Scientist: The target is Coenzyme Q-binding protein COQ10 START domain-containing protein.

Target sequence: MPTHSENRTLPYSAQQMYDLVADVTEYPKFLPWCSAARVKSTVPQGDSIVMEADLVISFKVFRERFTSRVVLMPDDKQIDTEYLDGPFRYMKSNWAFKDVEGGCEVSFFVDFAFRNMILQQLIGVVFNEAMQRIVRAFEMRAQTLYGNA

Starting binder: SRALARELYNILKYQPLDDAFDALAEIRDTGSEEEREIVRAIMFFFAFADGFGGDLEEFRERFVAALKRLLEED

Folding the sequences together gives this model.
């Protein structure tokens, strides 16, 4: 169904960008809608680490918890996420980080489907912009942590 | 359902946003699992718009337009 992808080159290393995205407990510091983040479990699985995490989203009278399964692949510098308890039939994303001349090539891809036709109409009109703003928030966090070169 | 889409349209189209958010919270609290999940998704994206300094009225209007298109389809 709908997909969104972005590719950007940033003046940091692949390890720096991987570490930034993998550190879910830091998300409330720079994602304004995220009021809390908790790693519920981590389980080694071969060369990967499977993590289950909760994010709490707060806005006005709403405070909602969303659970995700995150597969951290430190050797490949990749992170897969699947949302377990949201309004989606599925929502899966991948981050990939690769050292290149001049920095790190950051790739973000998300593939999603909604359970409900109303959601497809409503969220479909704003989803790509929301994903772009999330990626930009991670870029700005990288600037805070690692500085501009 | 078409009835839910009409209800959401009326909530978002015809009242100030804070009243709309209260009405959406009522659906979350009293509605079916499907209705709750739809409201959670809507509020999730309003939270994004607010947190990133976006225009909540613009988001409202985009949702209203999308609901209108849905209600006009056969």
């Amino acid at each position: 169904m709908p997909t969104h992808s972005e590719n950007r080159t940033l003046p940091y290393s692949a390890q720096q960008m991987y570490d930034l995205v993998a550190d879910v407990t830091e998300y409330p510091k720079f994602l304004p809608w995220c009021s809390a983040a908790r790693v519920k479990s981590t389980v080694p699985q071969g060369d990967s680490i499977v993590m289950e995490a909760d994010l709490v989203i707060s806005f006005k009278v709403f405070r909602e918890r969303f659970t995700s399964r995150v597969v951290l692949m430190p050797d490949d510098k990749q992170i897969d996420t699947e949302y377990l308890d949201g309004p989606f039939r599925y929502m899966k994303s991948n981050w990939a980080f690769k050292d290149v001349e001049g920095g790190c090539e950051v790739s973000f891809f998300v593939d999603f489907a909604f359970r409900n036709m109303i959601l497809q109409q409503l969220i479909g009109v704003v989803f790509n912009e929301a994903m772009q703003r999330i990626v930009r928030a991670f870029e700005m966090r990288a600037q805070t942590l690692y500085g501009n070169a | 359902s078409r009835a839910l889409a009409r209800e959401l349209y009326n909530i978002l189209k015809y009242q100030p946003l804070d009243d709309a958010f209260d009405a959406l919270a009522e659906i979350r609290d009293t509605g079916s699992e499907e209705e709750r999940e739809i409201v959670r998704a809507i509020m999730f994206f309003f939270a994004f718009a607010d947190g990133f300094g976006g225009d909540l009225e613009e988001f409202r209007e985009r949702f209203v337009a999308a609901l209108k298109r849905l209600l006009e389809e056969d």

Colleague: All structures here are computed, and every verdict on binding comes from a predicted score for the interface, not a measurement.

Scientist: What happens with the binder mutations Glu7 to Arg, Met43 to Phe and Leu70 to Met?

Colleague: The mutant is about level by the score, so the starting design remains the running best. Position 7, in helix 1, has no lasting target contact either way. Phe43, in helix 3, meets the target's Phe59 and Phe62, as methionine did. Met70, in helix 4, keeps the target's Ile118 and Gln121 but loses Met117.

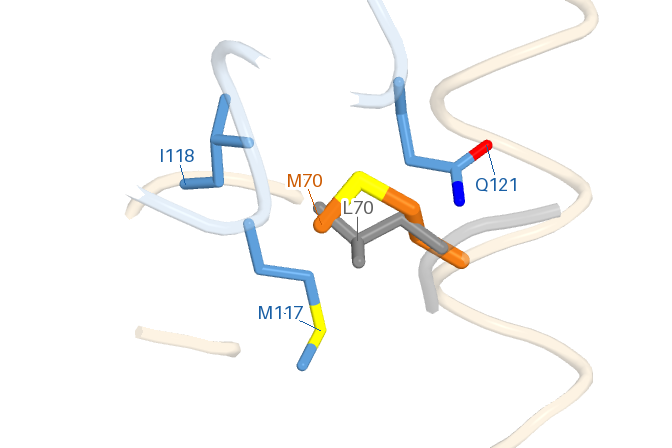
Leu70 to Met near the target's Met117, Ile118 and Gln121, with the old side chain gray, the new one orange and target residues blue. Dashes in these pictures mark polar contacts in a single prediction; only those that persist from model to model count as bonds in the text.

Scientist: And Met43 to Phe, Phe44 to Val and Leu70 to Met?

Colleague: This one is superior by the score, and all three mutations carry forward. Val44, in helix 3, retains the target's Ile57 and Phe66 and adds Phe62. Phe43 now also reaches the target's Val61, while Met70 keeps leucine's partners. The previous mutant shared two of these mutations, which points to Val44, perhaps fitting better among the target's rings, though it is never tested alone.

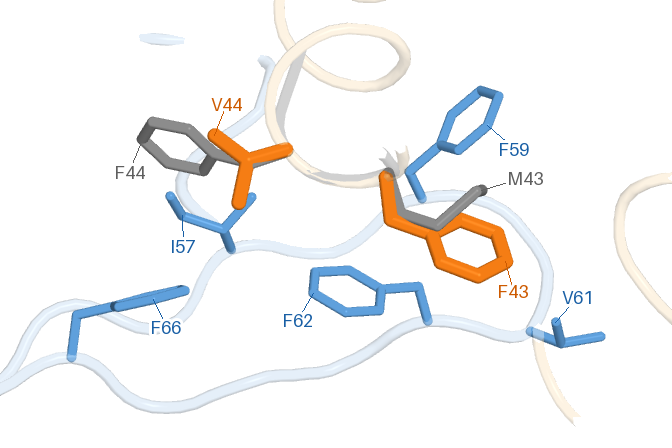
Phe44 to Val and Met43 to Phe, with the target's Ile57, Phe59, Val61, Phe62 and Phe66.

Scientist: What about Leu8 to Ile, Ile42 to Val and Phe46 to Arg?

Colleague: By the score, that is far inferior. Ile8 loses a faint contact with the target's Ile118, and the shorter Val42 only grazes its Leu122. Arg46 still lies against the target's Phe59 but brings positive charge near Lys60. Weaker packing and repulsion could both contribute.

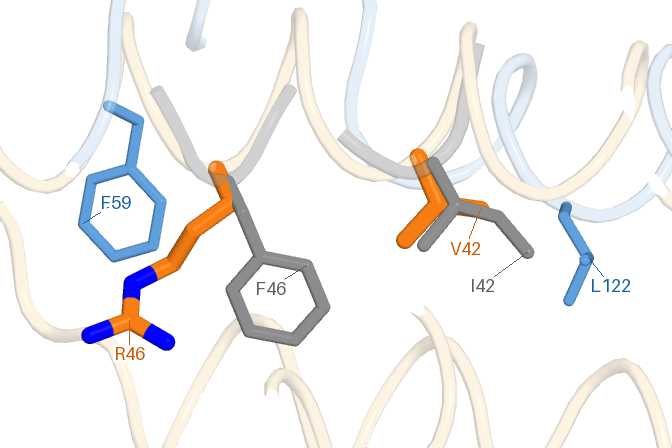
Phe46 to Arg and Ile42 to Val, with the target's Phe59 and Leu122.

Scientist: How does Asp22 to Ser fare?

Colleague: The score is essentially unchanged, and the running best stays. This helix 2 aspartate only brushes the target's Val61, so serine gives up little by losing touch.

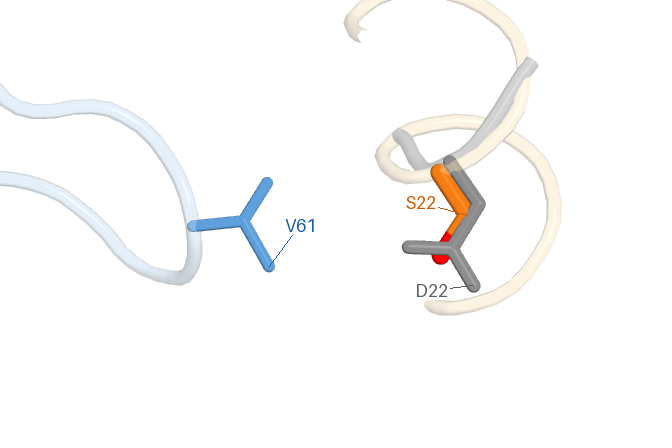
Asp22 to Ser beside the target's Val61.

Scientist: And Arg69 to Gln, in helix 4?

Colleague: It roughly ties by the score and is not kept. Arginine skims the target's Gln121 and Val125, and glutamine has no persistent partner, suggesting a peripheral position.

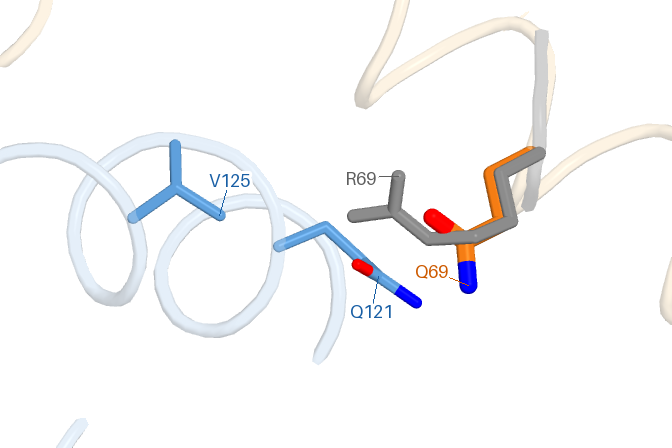
Arg69 to Gln near the target's Gln121 and Val125.

Scientist: What does Arg28 to Leu do?

Colleague: It is superior by the score and joins the running best. This helix 2 position trades a salt bridge with the target's Glu64 for packing against its Phe62. Covering that ring with a nonpolar side chain is plausibly worth more than the charge pair.

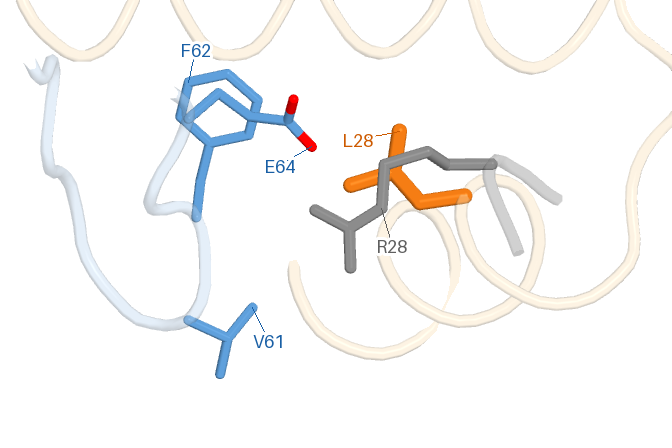
Arg28 to Leu with the target's Val61, Phe62 and Glu64.

Scientist: Suppose we combine Glu7 to Arg, Ala25 to Gly and Phe48 to Leu.

Colleague: The result is inferior by the score. Positions 7 and 25 have little or no target contact before or after. Leu48, in helix 3, keeps the target's Trp33 and Ile134 and adds Ala130, but Leu28 loses the target's Phe62. Glycine may loosen helix 2, or leucine may suit the tryptophan less than a ring does.

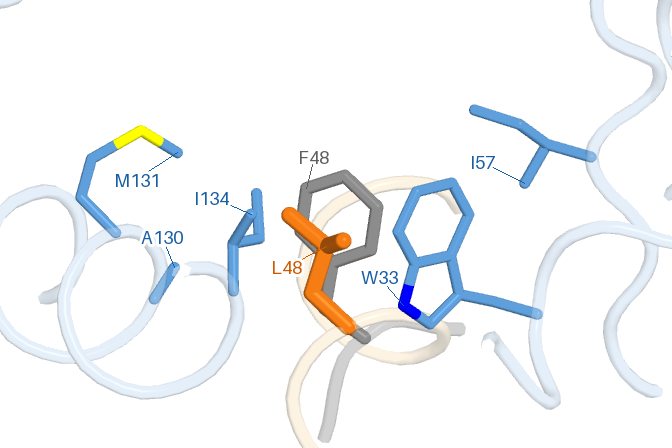
Phe48 to Leu amid the target's Trp33, Ile57, Ala130, Met131 and Ile134.

Scientist: How about Phe43 to Trp?

Colleague: The score rates it far inferior. Tryptophan adds the target's Lys60 and Val61 to Phe59 and Phe62, but the binder's Val44 loses the target's Ile57. A site that accepts methionine and phenylalanine may be too tight for a double ring.

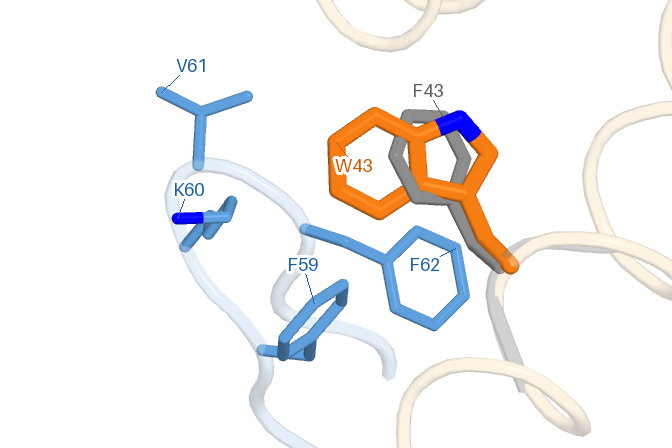
Phe43 to Trp against the target's Phe59, Lys60, Val61 and Phe62.

Scientist: What of Arg40 to Ser, Phe48 to Leu and Arg62 to Lys?

Colleague: That mutant is inferior by the score. In helix 3, Ser40 reduces a salt bridge with the target's Glu64 to a hydrogen bond and loses its Phe66. Leu48 again adds the target's Ala130. Lys62, in helix 4, keeps the salt bridge to the target's Glu129 but trades a hydrogen bond to Val125's backbone for packing on Val125 and Val126. No single mutation can be blamed.

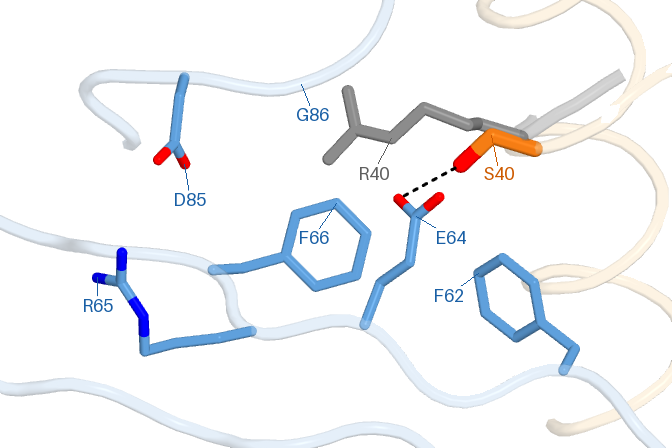
Arg40 to Ser with the target's Phe62, Glu64, Arg65, Phe66, Asp85 and Gly86.

Scientist: And Leu67 to Arg?

Colleague: It is far inferior by the score. Leucine, in helix 4, rests on the target's Leu122, whereas arginine finds no stable partner. The binder's Leu4, Leu28 and Ala41 also lose contacts, suggesting that a long, charged side chain here unsettles the wider fit.

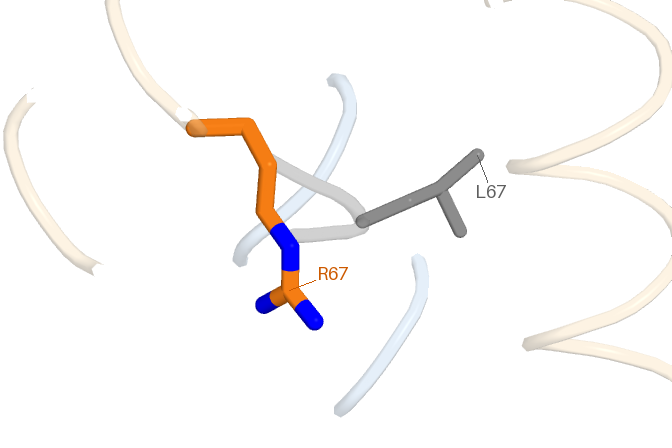
Leu67 to Arg, with the old binder laid onto the new pose and no target residue close enough to draw.

Scientist: What about Leu67 to Asp?

Colleague: By the score it is inferior to the running best, though less severely. Aspartate still touches the target's Leu122, but a charge is probably a poor match for that greasy neighbor, whatever its sign.

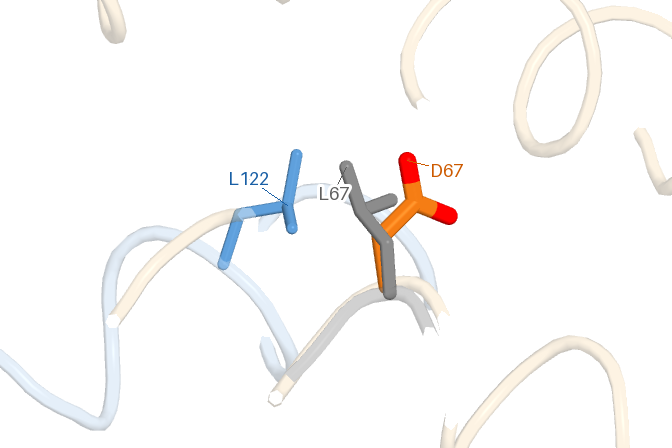
Leu67 to Asp beside the target's Leu122.

Scientist: How does Asp50 to Leu compare?

Colleague: It comes out inferior by the score. This helix 3 position keeps the target's Phe59 and gains Pro32, while the binder's Phe52 loses that proline and Arg40 loses the target's Phe66. The new contact may come at the expense of existing ones.

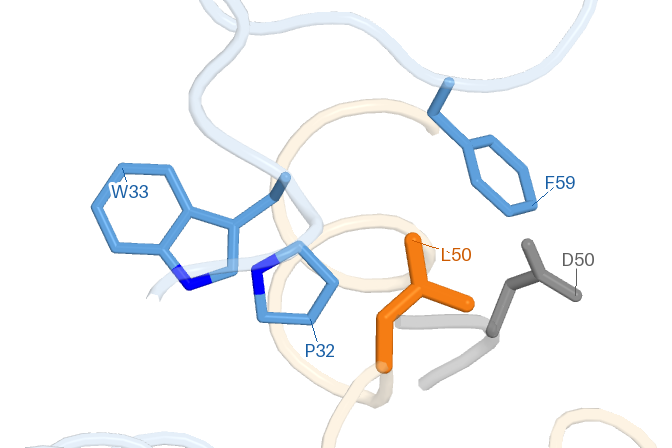
Asp50 to Leu with the target's Pro32, Trp33 and Phe59.

Scientist: Consider Leu28 to Tyr, Glu34 to Tyr and Leu67 to Met.

Colleague: Together they are far inferior by the score. Tyr28 gives up the target's Phe62 for a hydrogen bond to Glu64. Tyr34, in helix 3, leans on the target's Asn116, which glutamate hardly reached, and Met67 keeps its Leu122. Reversing the earlier trade at 28 may hurt, but the effects cannot be separated.

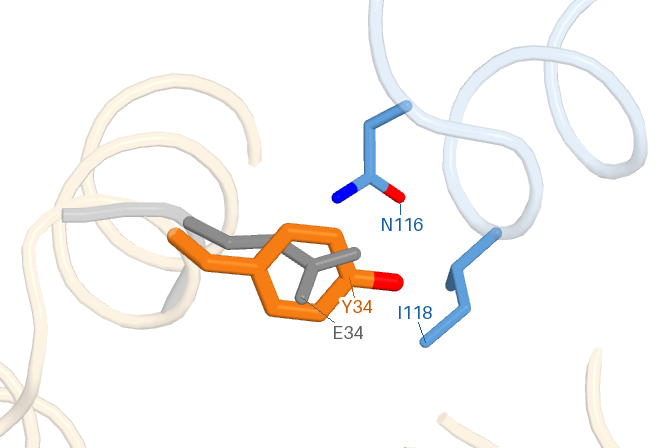
Glu34 to Tyr near the target's Asn116 and Ile118.

Scientist: And Phe21 to Arg, Ala41 to Val and Phe52 to Leu?

Colleague: The score puts this mutant down as inferior. Arg21 stays against the target's Phe59 and Lys60, but the binder's Asp18 loses its salt bridge to that lysine. Val41 adds the target's Leu119. The smaller Leu52, in helix 3, no longer reaches the target's Ile134 and Ala137. Either loss could matter.

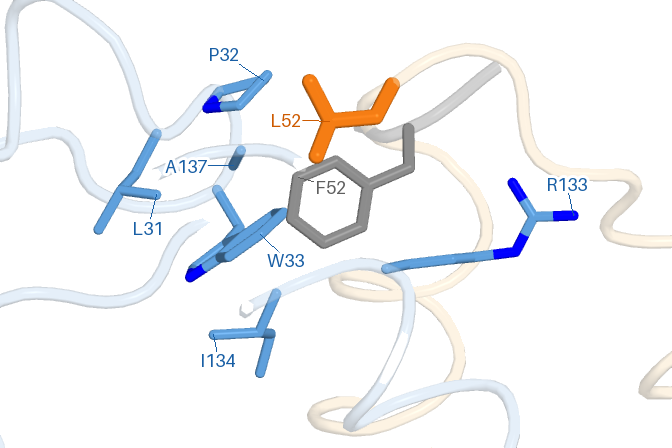
Phe52 to Leu with the target's Leu31, Pro32, Trp33, Arg133, Ile134 and Ala137.

Scientist: What happens with Ser1 to Ala?

Colleague: It is inferior by the score. Both residues, at the binder's tip, just graze the target's Ile118, so the contacts leave this unexplained.

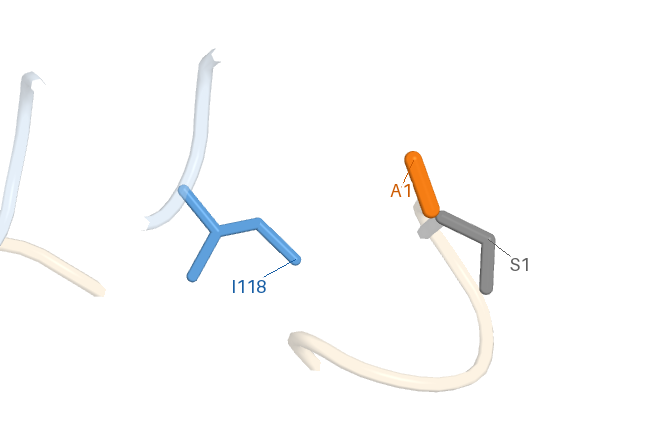
Ser1 to Ala near the target's Ile118.

Scientist: And Ser1 to Leu, Arg40 to Gln and Phe48 to Tyr?

Colleague: That combination is far inferior by the score. Leu1 settles against the target's Ile118, but Gln40 loses the target's Phe66 and the Glu64 salt bridge. Tyr48 keeps the target's Trp33 and Ile134 and adds Ala130, bringing a hydroxyl into largely nonpolar surroundings. The changes at 40 and 48 are both plausible causes.

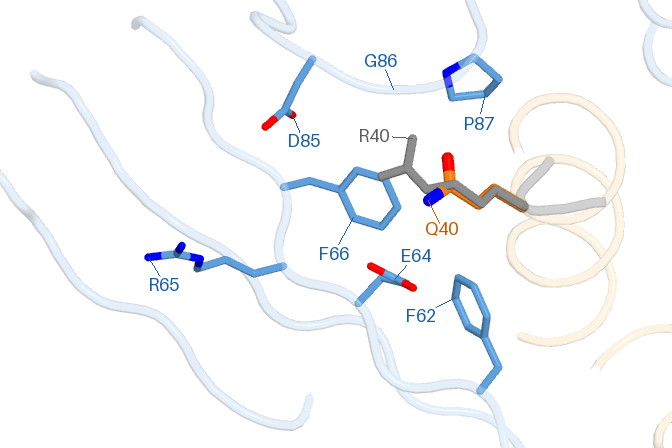
Arg40 to Gln with the target's Phe62, Glu64, Arg65, Phe66, Asp85, Gly86 and Pro87.

Scientist: Which design is best overall?

Colleague: The one carrying Arg28 to Leu, Met43 to Phe, Phe44 to Val and Leu70 to Met. It is far superior to the start by the score, with a confidently predicted interface.

Final binder: SRALARELYNILKYQPLDDAFDALAEILDTGSEEEREIVRAIFVFFAFADGFGGDLEEFRERFVAALKRMLEED

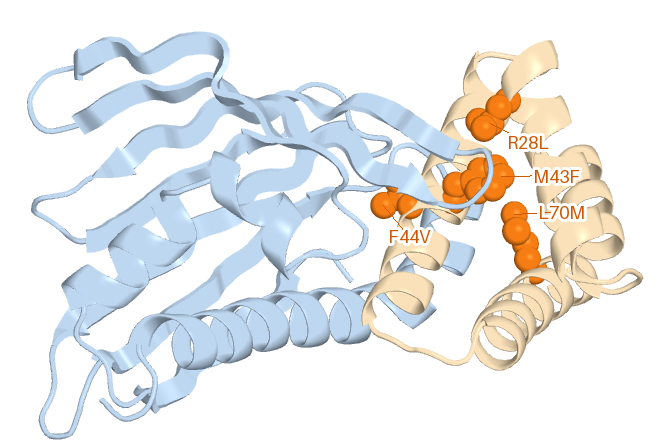
The final complex, target pale blue and binder pale orange, with side chains that differ from the start as orange spheres.

Scientist: What does this target want from a binder?

Colleague: The predictions favor well-fitted nonpolar side chains, mostly from helix 3. The binder's Leu28, Phe43, Val44 and Phe46 cover the target patch formed by Ile57, Phe59, Phe62 and Phe66. Its Ile42, Phe45, Phe63 and Leu67 meet the target helix around Leu122 and Val126, and its Phe48 and Phe52 sit against the target's Trp33 and Ile134. Three salt bridges accompany this packing, from the binder's Asp18, Arg40 and Arg62 to the target's Lys60, Glu64 and Glu129, respectively.

Single mutations argue for leucine over arginine at 28, and against tryptophan at 43, charge at 67, leucine at 50 and alanine at 1. Combined mutations suggest, less firmly, keeping arginine at 40 and phenylalanine at 46, 48 and 52. Positions 22 and 69 appear tolerant. Extra contacts alone do not raise the predicted affinity, so avoid added bulk that displaces the packing already there.